The surface covered by this antibody Fv, on an archaeal TRASH domain-containing protein, consisted of a helical face rich in acidic residues and a nearby loop and strand. All structures and outcomes below were computed, and none was measured at the bench.

Target: MRSITISWLGWREVDSLRVPEKGCALCEATWGDYWEDVEGQRMFFCCDICAVEFKNMIREIKDQTGWNIIDEIKMTGDYRGRDCIALRNSEKYHFFIRFGSRGQIEAFMAKIG

Starting Fv: VH: QVQLVQSGAEVKKPGASVKVSCKASGYTFTTIHIHWVRQAPGQGLEWMGSINLNTGITKYNEKFKGKATMTSDTSASTAYMELSSLRSDDTAVYYCARGLTLRSPMYYWGQGTTVTVSS VL: DIVMTQSPSTLSASVGDRVTITCKASQSIHFKLAWYQQKPGKAPKLLISDAPTLQSGVPSRFSGSGSGTEFTLTISSLQPDDFATYFCQQYYSGLSTFGQGTKLEIK

Predicted starting complex, target first:
């Protein structure tokens, strides 16, 4: 089971000339060359569709929580389904997300809390 | 199978209010966005706003702020929309529809509730 | 708000015709566009999502294309069941908007 943590805490240098080992932030593909700033952090995506859908996930988290800022997202699983925890200070938001073959969000489930 | 069942047709006089219900069933997710869409006679579709059925968080089309109030009863899996200070131009069919997020298609639609406002 | 402009407003066609309906967005919505079919007295039915993605149970004669600001719905060989009003919808912003509709009538 693959686990990914995306953190907006602190500064991180990113070599945008090189595809990251972890690949696309959404689908983990190691091909493509699409880089975009997400919440002030330079992030790699295989294509613009994955970038759009990743940003839609961020917006949905903010809509659900009322948060203006997300500190971290911890994701477990793969493209068939991810159990995720978004973090803001001491608060947590648990959700499941599944992406389709084109990168589109196919499922989004939140724990009512 | 996902179903959205709306309350029945309403005939109201100007100045009255009406509350339309939308009961969701047959779903396996804990989070449901219910959109409200208006269609005046012979006219197109107009998004009025949405509510997260589980959290009660709402988003309104600015045009309908003050006219429509969207609420939910999570235990009954039911969304409500109340229209206040009805006028004859509020005569329309009001649909509820389900999306996965605020930024998704409307996959399932209720049958519509006709609200007629006449003196 | 993102304005969705459909053309034409009314389209007359015969069974077997290929028809195309266009939807233009006032700003880029990438691929976040859906097409709905509505018959008189009925709720809209989702046909196509995310620009080209055909929904389950929708006949393959329906197809969608486009991205950014310009999108098309195509029916390759019109059938009697296809005479209806068609709406596009953007869901790129959290403030969803619909096109004004295209009424497809039998010639």
């Amino acid at each position: 089971m693959r686990s990914i943590t995306i953190s907006w805490l602190g500064w991180r240098e990113v070599d945008s000339l090189r595809v990251p080992e972890k690949g696309c932030a959404l689908c983990e593909a190691t091909w493509g060359d699409y880089w975009e700033d997400v919440e002030g952090q330079r992030m790699f995506f295989c294509c613009d569709i994955c970038a759009v859908e990743f940003k839609n996930m961020i917006r949905e988290i903010k809509d659900q929580t009322g948060w203006n800022i997300i500190d971290e997202i911890k994701m477990t699983g793969d493209y068939r389904g991810r159990d995720c925890i978004a973090l803001r200070n001491s608060e947590k938001y648990h959700f499941f997300i599944r992406f389709g073959s084109r990168g589109q969000i196919e499922a989004f489930m939140a724990k009512i809390g | 199978q996902v179903q959205l069942v709306q309350s029945g047709a309403e005939v109201k006089k100007p100045g009255a209010s009406v509350k339309v219900s939308c009961k969701a069933s047959g779903y396996t997710f804990t989070t449901i966005h219910i959109h409200w869409v208006r269609q005046a006679p012979g006219q197109g579709l107009e998004w009025m706003g949405s509510i997260n059925l589980n959290t009660g968080i709402t988003k309104y089309n600015e045009k309908f702020k003050g006219k429509a109030t969207m609420t939910s009863d999570t235990s009954a899996s039911t969304a409500y929309m109340e229209l206040s200070s009805l006028r004859s131009d509020d005569t329309a069919v009001y649909y509820c529809a389900r999306g996965l997020t605020l930024r998704s298609p409307m996959y399932y639609w209720g049958q519509g509730t006709t609200v007629t406002v006449s003196s | 708000d993102i304005v969705m402009t459909q053309s034409p407003s009314t389209l007359s066609a015969s069974v077997g015709d290929r028809v195309t309906i266009t939807c233009k967005a006032s700003q880029s919505i990438h691929f976040k566009l859906a097409w709905y079919q509505q018959k008189p007295g009925k709720a809209p039915k989702l046909l196509i999502s995310d620009a080209p993605t055909l929904q389950s149970g929708v006949p393959s004669r329906f197809s969608g294309s486009g991205s950014g600001t310009e999108f098309t719905l195509t029916i390759s060989s019109l059938q009697p069941d296809d005479f209806a009003t068609y709406f596009c919808q953007q869901y790129y912003s959290g403030l969803s908007t619909f096109g004004q509709g295209t009424k497809l009538e039998i010639k």

Binder residues are marked HC (heavy chain) or LC (light chain), and unmarked residues belong to the target. Numbering is sequential along each chain and follows no antibody scheme.

## Round 1: HC I57R

With HC I57R included, the binder was predicted to outbind the starting design. In CDR-H2, isoleucine had rested against Q64, whereas arginine hydrogen-bonded to the backbone of D63 and Q64. Helix ends expose carbonyls, which probably suited a long, positive donor. HC H33 and HC N52 lost their bonds to Q64, and HC T31 shifted from A110 to F108. The variant became the running best.

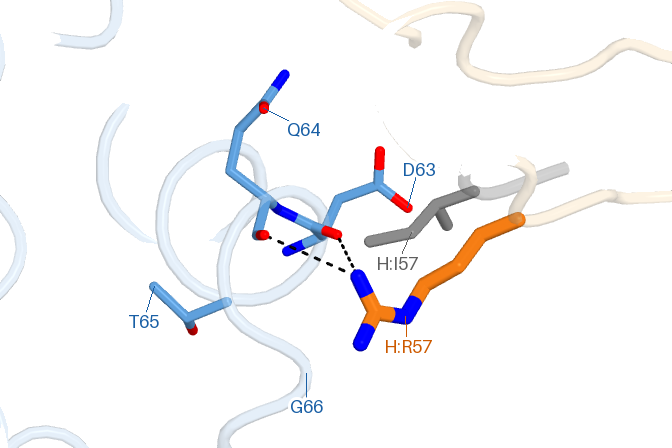
HC I57R beside D63, Q64, T65 and G66, with the old side chain gray, the new one orange and target residues blue. In every panel, a dashed line is a polar contact in that particular model; the discussion ignores those that don't recur across predictions.

## Round 2: HC F29M

The binder was altered by HC F29M, and its modelled grip stayed about as it was. This CDR-H1 phenylalanine had only grazed F108, M109 and A110, and methionine made no lasting contact, so apparently little was at stake. Phenylalanine stayed.

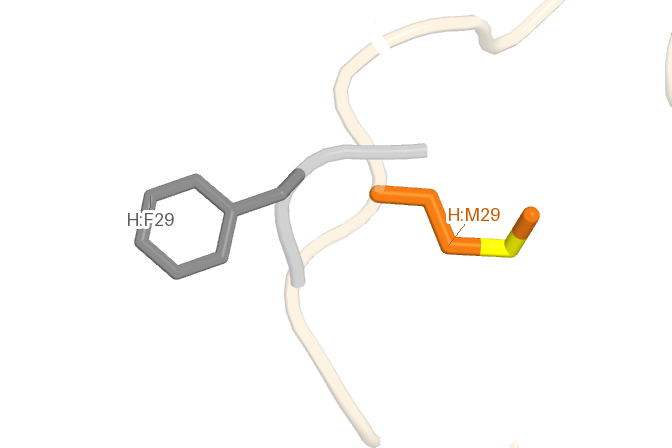
HC F29M, with no target residue near enough to draw.

## Round 3: HC L100F

When HC L100F was made, predicted binding was far worse. The CDR-H3 leucine had nestled against I105, E106 and A107, and the mutant could not be placed reliably on the target. The rigid ring may have been too bulky for that spot. Leucine was retained.

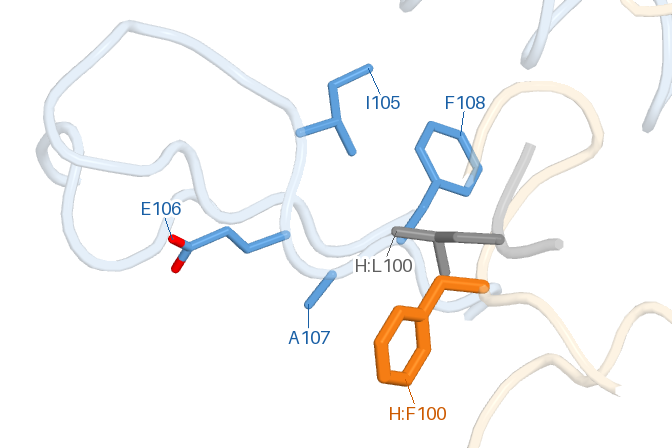
HC L100F beside I105, E106, A107 and F108.

## Round 4: HC T101Y, LC H30D, LC K32H

The mutant combining HC T101Y, LC H30D and LC K32H looked like a large step backward in the prediction. HC T101 had leaned on E60, both CDR-L1 residues had touched V52, and LC K32 had formed a salt bridge with E53. No dependable complex emerged, and this round alone could not apportion the blame. All three mutations were dropped.

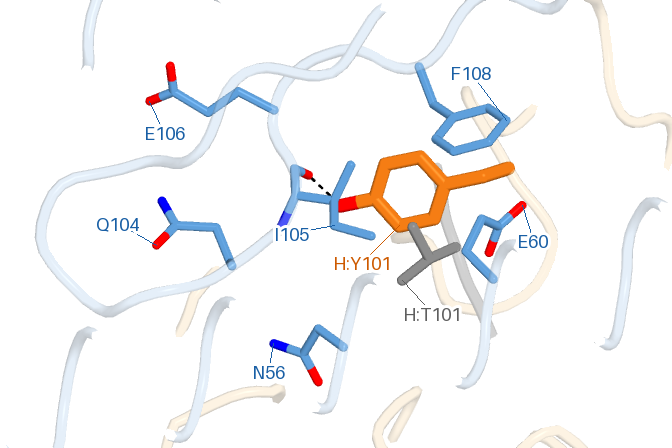
HC T101Y among N56, E60, Q104, I105, E106 and F108.

## Round 5: HC R57L

With HC R57L included, the binder was expected to fall far short of the running best, and its placement became uncertain. A leucine side chain cannot replace arginine's hydrogen bonds to the D63 and Q64 backbone. That plausibly contributed, though it does not explain why the loss was so severe when isoleucine had been tolerated. Arginine stayed.

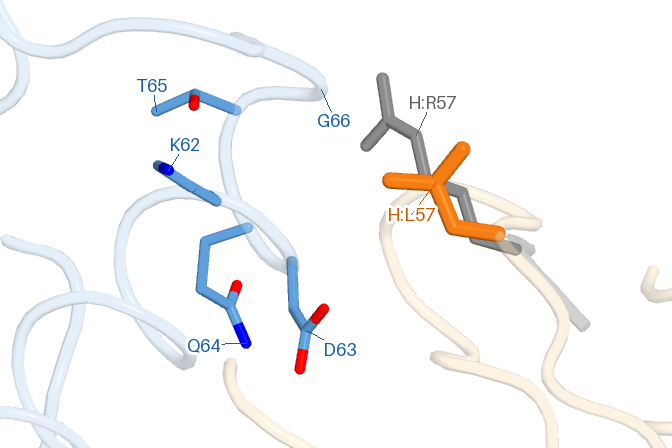
HC R57L beside K62, D63, Q64, T65 and G66.

## Round 6: LC K32H

The binder was altered by LC K32H alone, and its computed grip loosened sharply, leaving no trustworthy binding geometry. Lysine had lain against V52 while pairing with E53. Histidine, shorter and mostly neutral, probably could not sustain that salt bridge. The mutation was discarded. It was enough to produce a loss like that of round 4, although the other two mutations there may also have hurt.

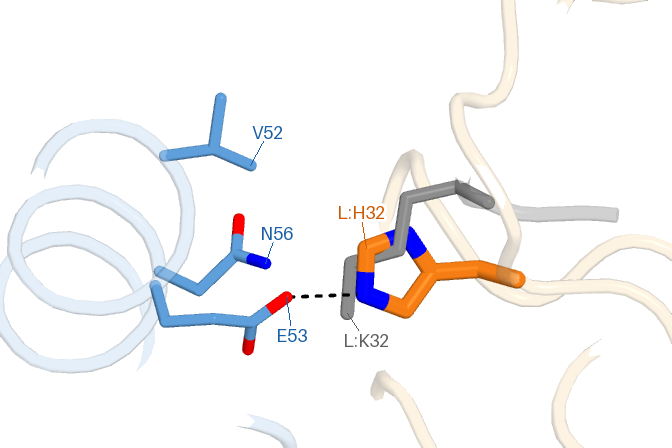
LC K32H beside V52, E53 and N56.

## Round 7: HC T31N, HC L100V, HC R103K

When HC T31N, HC L100V and HC R103K were made together, predicted binding was far worse. HC T31 had hydrogen-bonded to the F108 backbone, HC L100 had covered I105 through A107, and HC R103 had lain against R59. Each swap kept the broad chemical class but changed shape or reach. The resulting complex was too uncertain to reveal which mattered, and none was kept.

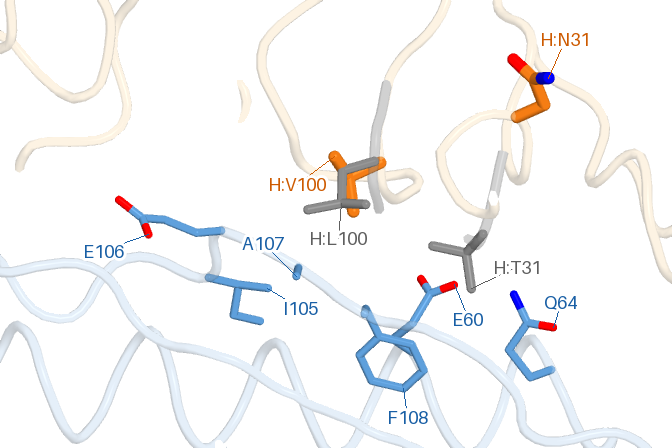
HC L100V and HC T31N, overlaid on the earlier design's pose, near E60, Q64 and I105 through F108.

## Round 8: HC R57A

The HC R57A mutant looked like a step backward in the modelling and found no convincing position on the target. Like isoleucine and leucine, alanine offers no side-chain donor to the D63 and Q64 backbone. All three trailed arginine, supporting the inference that those bonds mattered. The running best was unchanged.

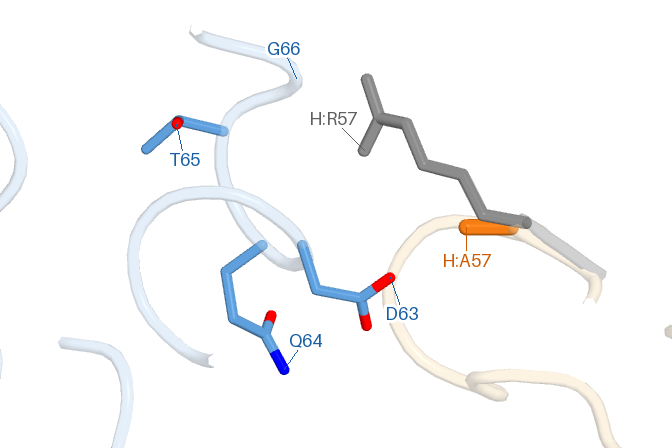
HC R57A, overlaid on the earlier design's pose, near D63, Q64, T65 and G66.

## Round 9: HC T55N

With HC T55N included, the binder was predicted to outbind the running best by a wide margin. Threonine had simply rested on Q64, while asparagine hydrogen-bonded to the backbone of D63 and Q64. Its amide reaches farther than a threonine hydroxyl, which likely helped CDR-H2 cap the helix end. HC N54 also gained a bond to Q64, and LC H30 settled against D48. The mutation was carried forward.

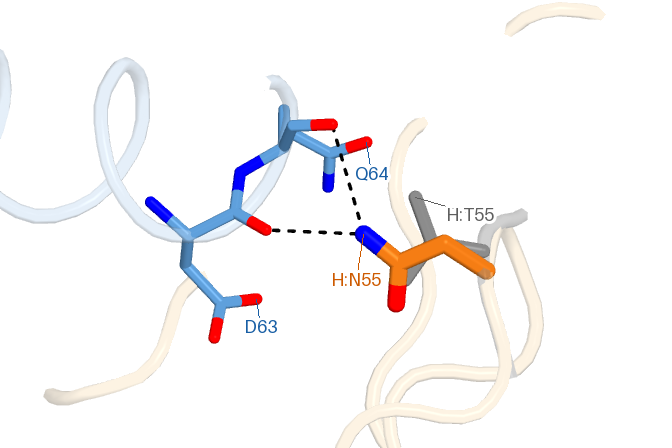
HC T55N beside D63 and Q64.

## Round 10: HC H33Y

The binder was altered by HC H33Y, and its predicted hold was essentially unchanged. Tyrosine preserved this CDR-H1 position's packing and hydrogen bonding with E60 and also bonded to Q64. Gains elsewhere included a salt bridge from HC R103 to D63, but HC N52 lost its bond to D63 and HC N54 its bond to Q64. The exchanges seemed to cancel, and histidine stayed.

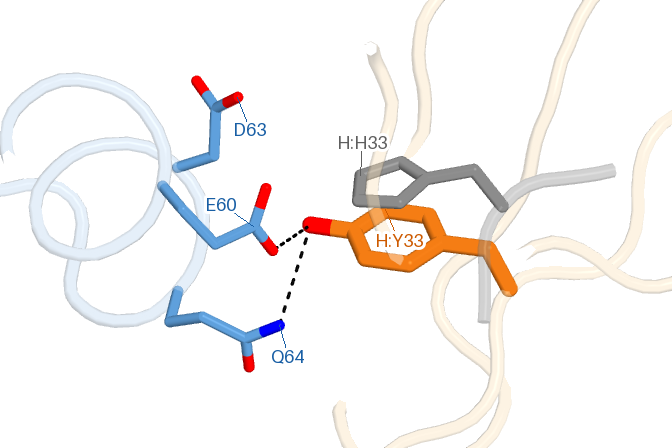
HC H33Y beside E60, D63 and Q64.

## Round 11: LC D50N

When LC D50N was made, computed binding was worse. The CDR-L2 aspartate had skimmed R102 and Q104, and asparagine brushed only Q104. Removing the negative charge may have weakened an attraction to R102. Farther away, hydrogen bonds from HC N54 to Q64 and from LC H30 to D48 disappeared, as did HC R103's contact with N56. Aspartate was retained.

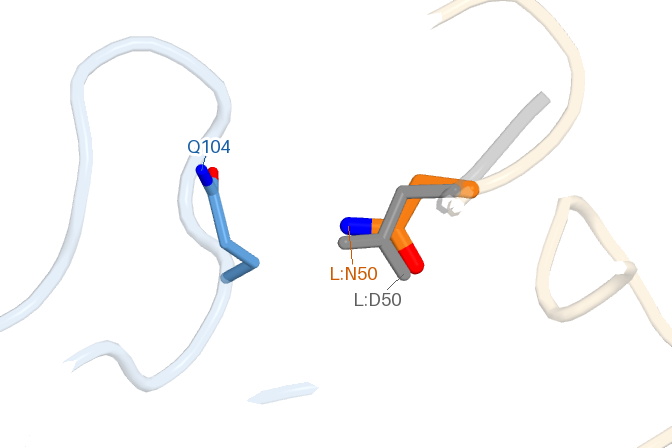
LC D50N beside Q104.

## Round 12: HC R103Y

The HC R103Y mutant looked like an improvement in the prediction. Tyrosine lay against N56 and R59 as the CDR-H3 arginine had, but without putting a positive charge beside R59, which presumably eased repulsion. LC T53 and the backbone of LC D50 gained hydrogen bonds to R102, while HC T31 lost its backbone pairing with F108 and HC N54 its bond to Q64. This became the running best.

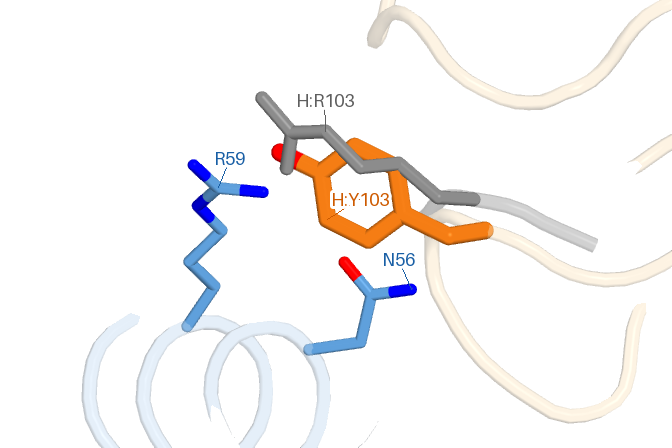
HC R103Y beside N56 and R59.

## Round 13: HC T30S, HC Y103R, HC Y107D

With HC T30S, HC Y103R and HC Y107D included, the binder was expected to outbind the running best. HC T30 had sat against A110, whereas serine only skirted F108 and M109. The restored arginine again met N56 and the like-charged R59, and HC position 107 had no persistent contact before or after. Backbone pairing formed between HC F29 and A110 and between HC T31 and F108, and HC N54 regained its bond to Q64, though HC L102 lost its backbone bond to E60.

Closer pairing of CDR-H1 with the strand may explain the gain, but no single mutation could be credited. All three were carried forward.

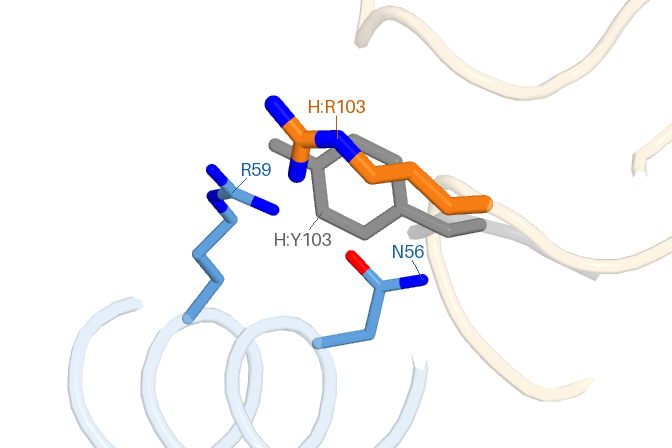
HC Y103R beside N56 and R59.

## Round 14: HC L100E

The binder was altered by HC L100E, and its modelled grip loosened. Leucine had spanned E106, A107 and F108. Glutamate hydrogen-bonded to the F108 backbone but packed only against A107, and LC T53 lost its bond to R102. Reduced nonpolar contact and an added negative charge near E106 probably outweighed the new bond. Leucine stayed.

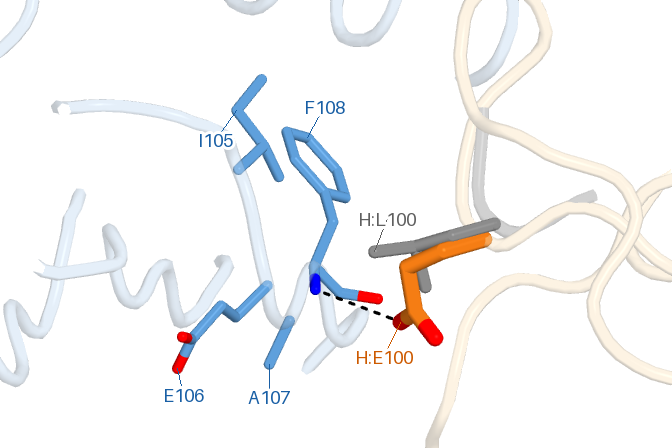
HC L100E beside I105, E106, A107 and F108.

## Round 15: LC T53N

When LC T53N was made, the binder was predicted to bind about equally well. Threonine's hydrogen bond to R102 gave way to glancing contact with R102 and Q104, suggesting that this CDR-L2 bond contributed little. The mutation was not adopted.

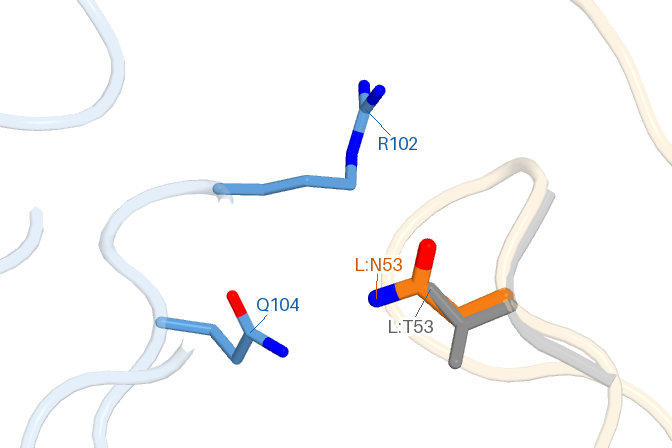
LC T53N beside R102 and Q104.

## Round 16: HC S30G

The HC S30G mutant looked like a step backward in the prediction. Both residues only brushed F108 and M109, so the contacts did not explain the loss. Glycine may have made CDR-H1 too flexible beside the strand. Serine was retained.

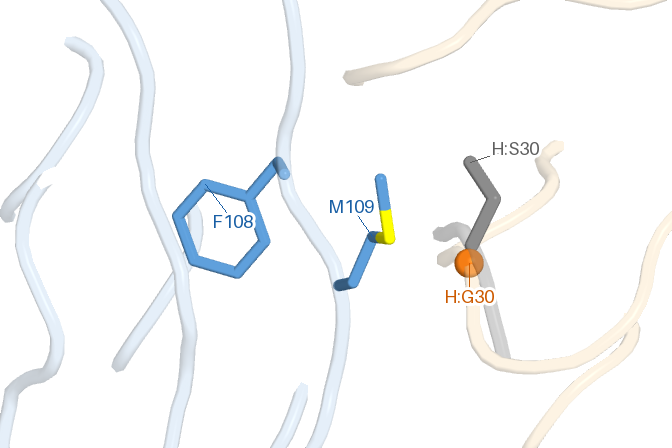
HC S30G beside F108 and M109.

## What the predictions favored

The overall best was the round 13 design, predicted to bind far better than the start, with a confidently modelled interface. It carried HC T30S, HC T55N, HC I57R and HC Y107D, and an unchanged LC.

Final Fv: VH: QVQLVQSGAEVKKPGASVKVSCKASGYTFSTIHIHWVRQAPGQGLEWMGSINLNNGRTKYNEKFKGKATMTSDTSASTAYMELSSLRSDDTAVYYCARGLTLRSPMDYWGQGTTVTVSS VL: DIVMTQSPSTLSASVGDRVTITCKASQSIHFKLAWYQQKPGKAPKLLISDAPTLQSGVPSRFSGSGSGTEFTLTISSLQPDDFATYFCQQYYSGLSTFGQGTKLEIK

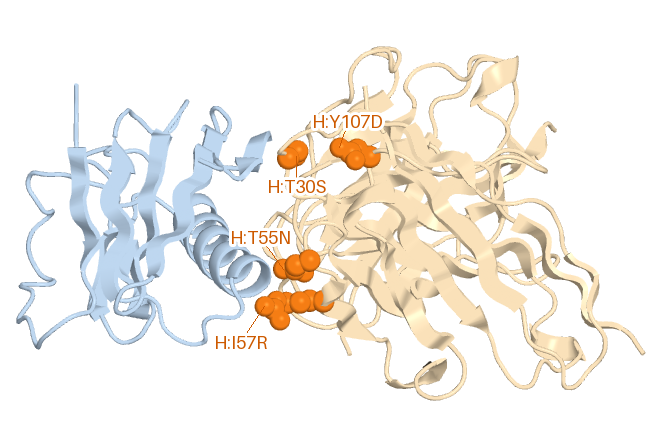
The whole final complex, with the target pale blue, the binder pale orange and side chains that differ from the start as orange spheres.

The predictions favored hydrogen-bond donors aimed at the backbone of D63 and Q64, supplied by HC N55 and HC R57. Along the strand, they favored a medium-sized nonpolar side chain, HC L100, with CDR-H1 pairing backbone to backbone with F108 and A110. On the helix, the preferred design joined LC K32 to E53, bonded HC H33 to E60 and laid the aromatic LC F31 across I49, V52 and E53. Near R102, acidic LC D50 did better than its amide. At HC position 103, tyrosine beat arginine as a single mutation, although the best design carried arginine.

The predictions argued against aliphatic residues at HC position 57, phenylalanine or glutamate at HC position 100, histidine at LC position 32 and glycine at HC position 30.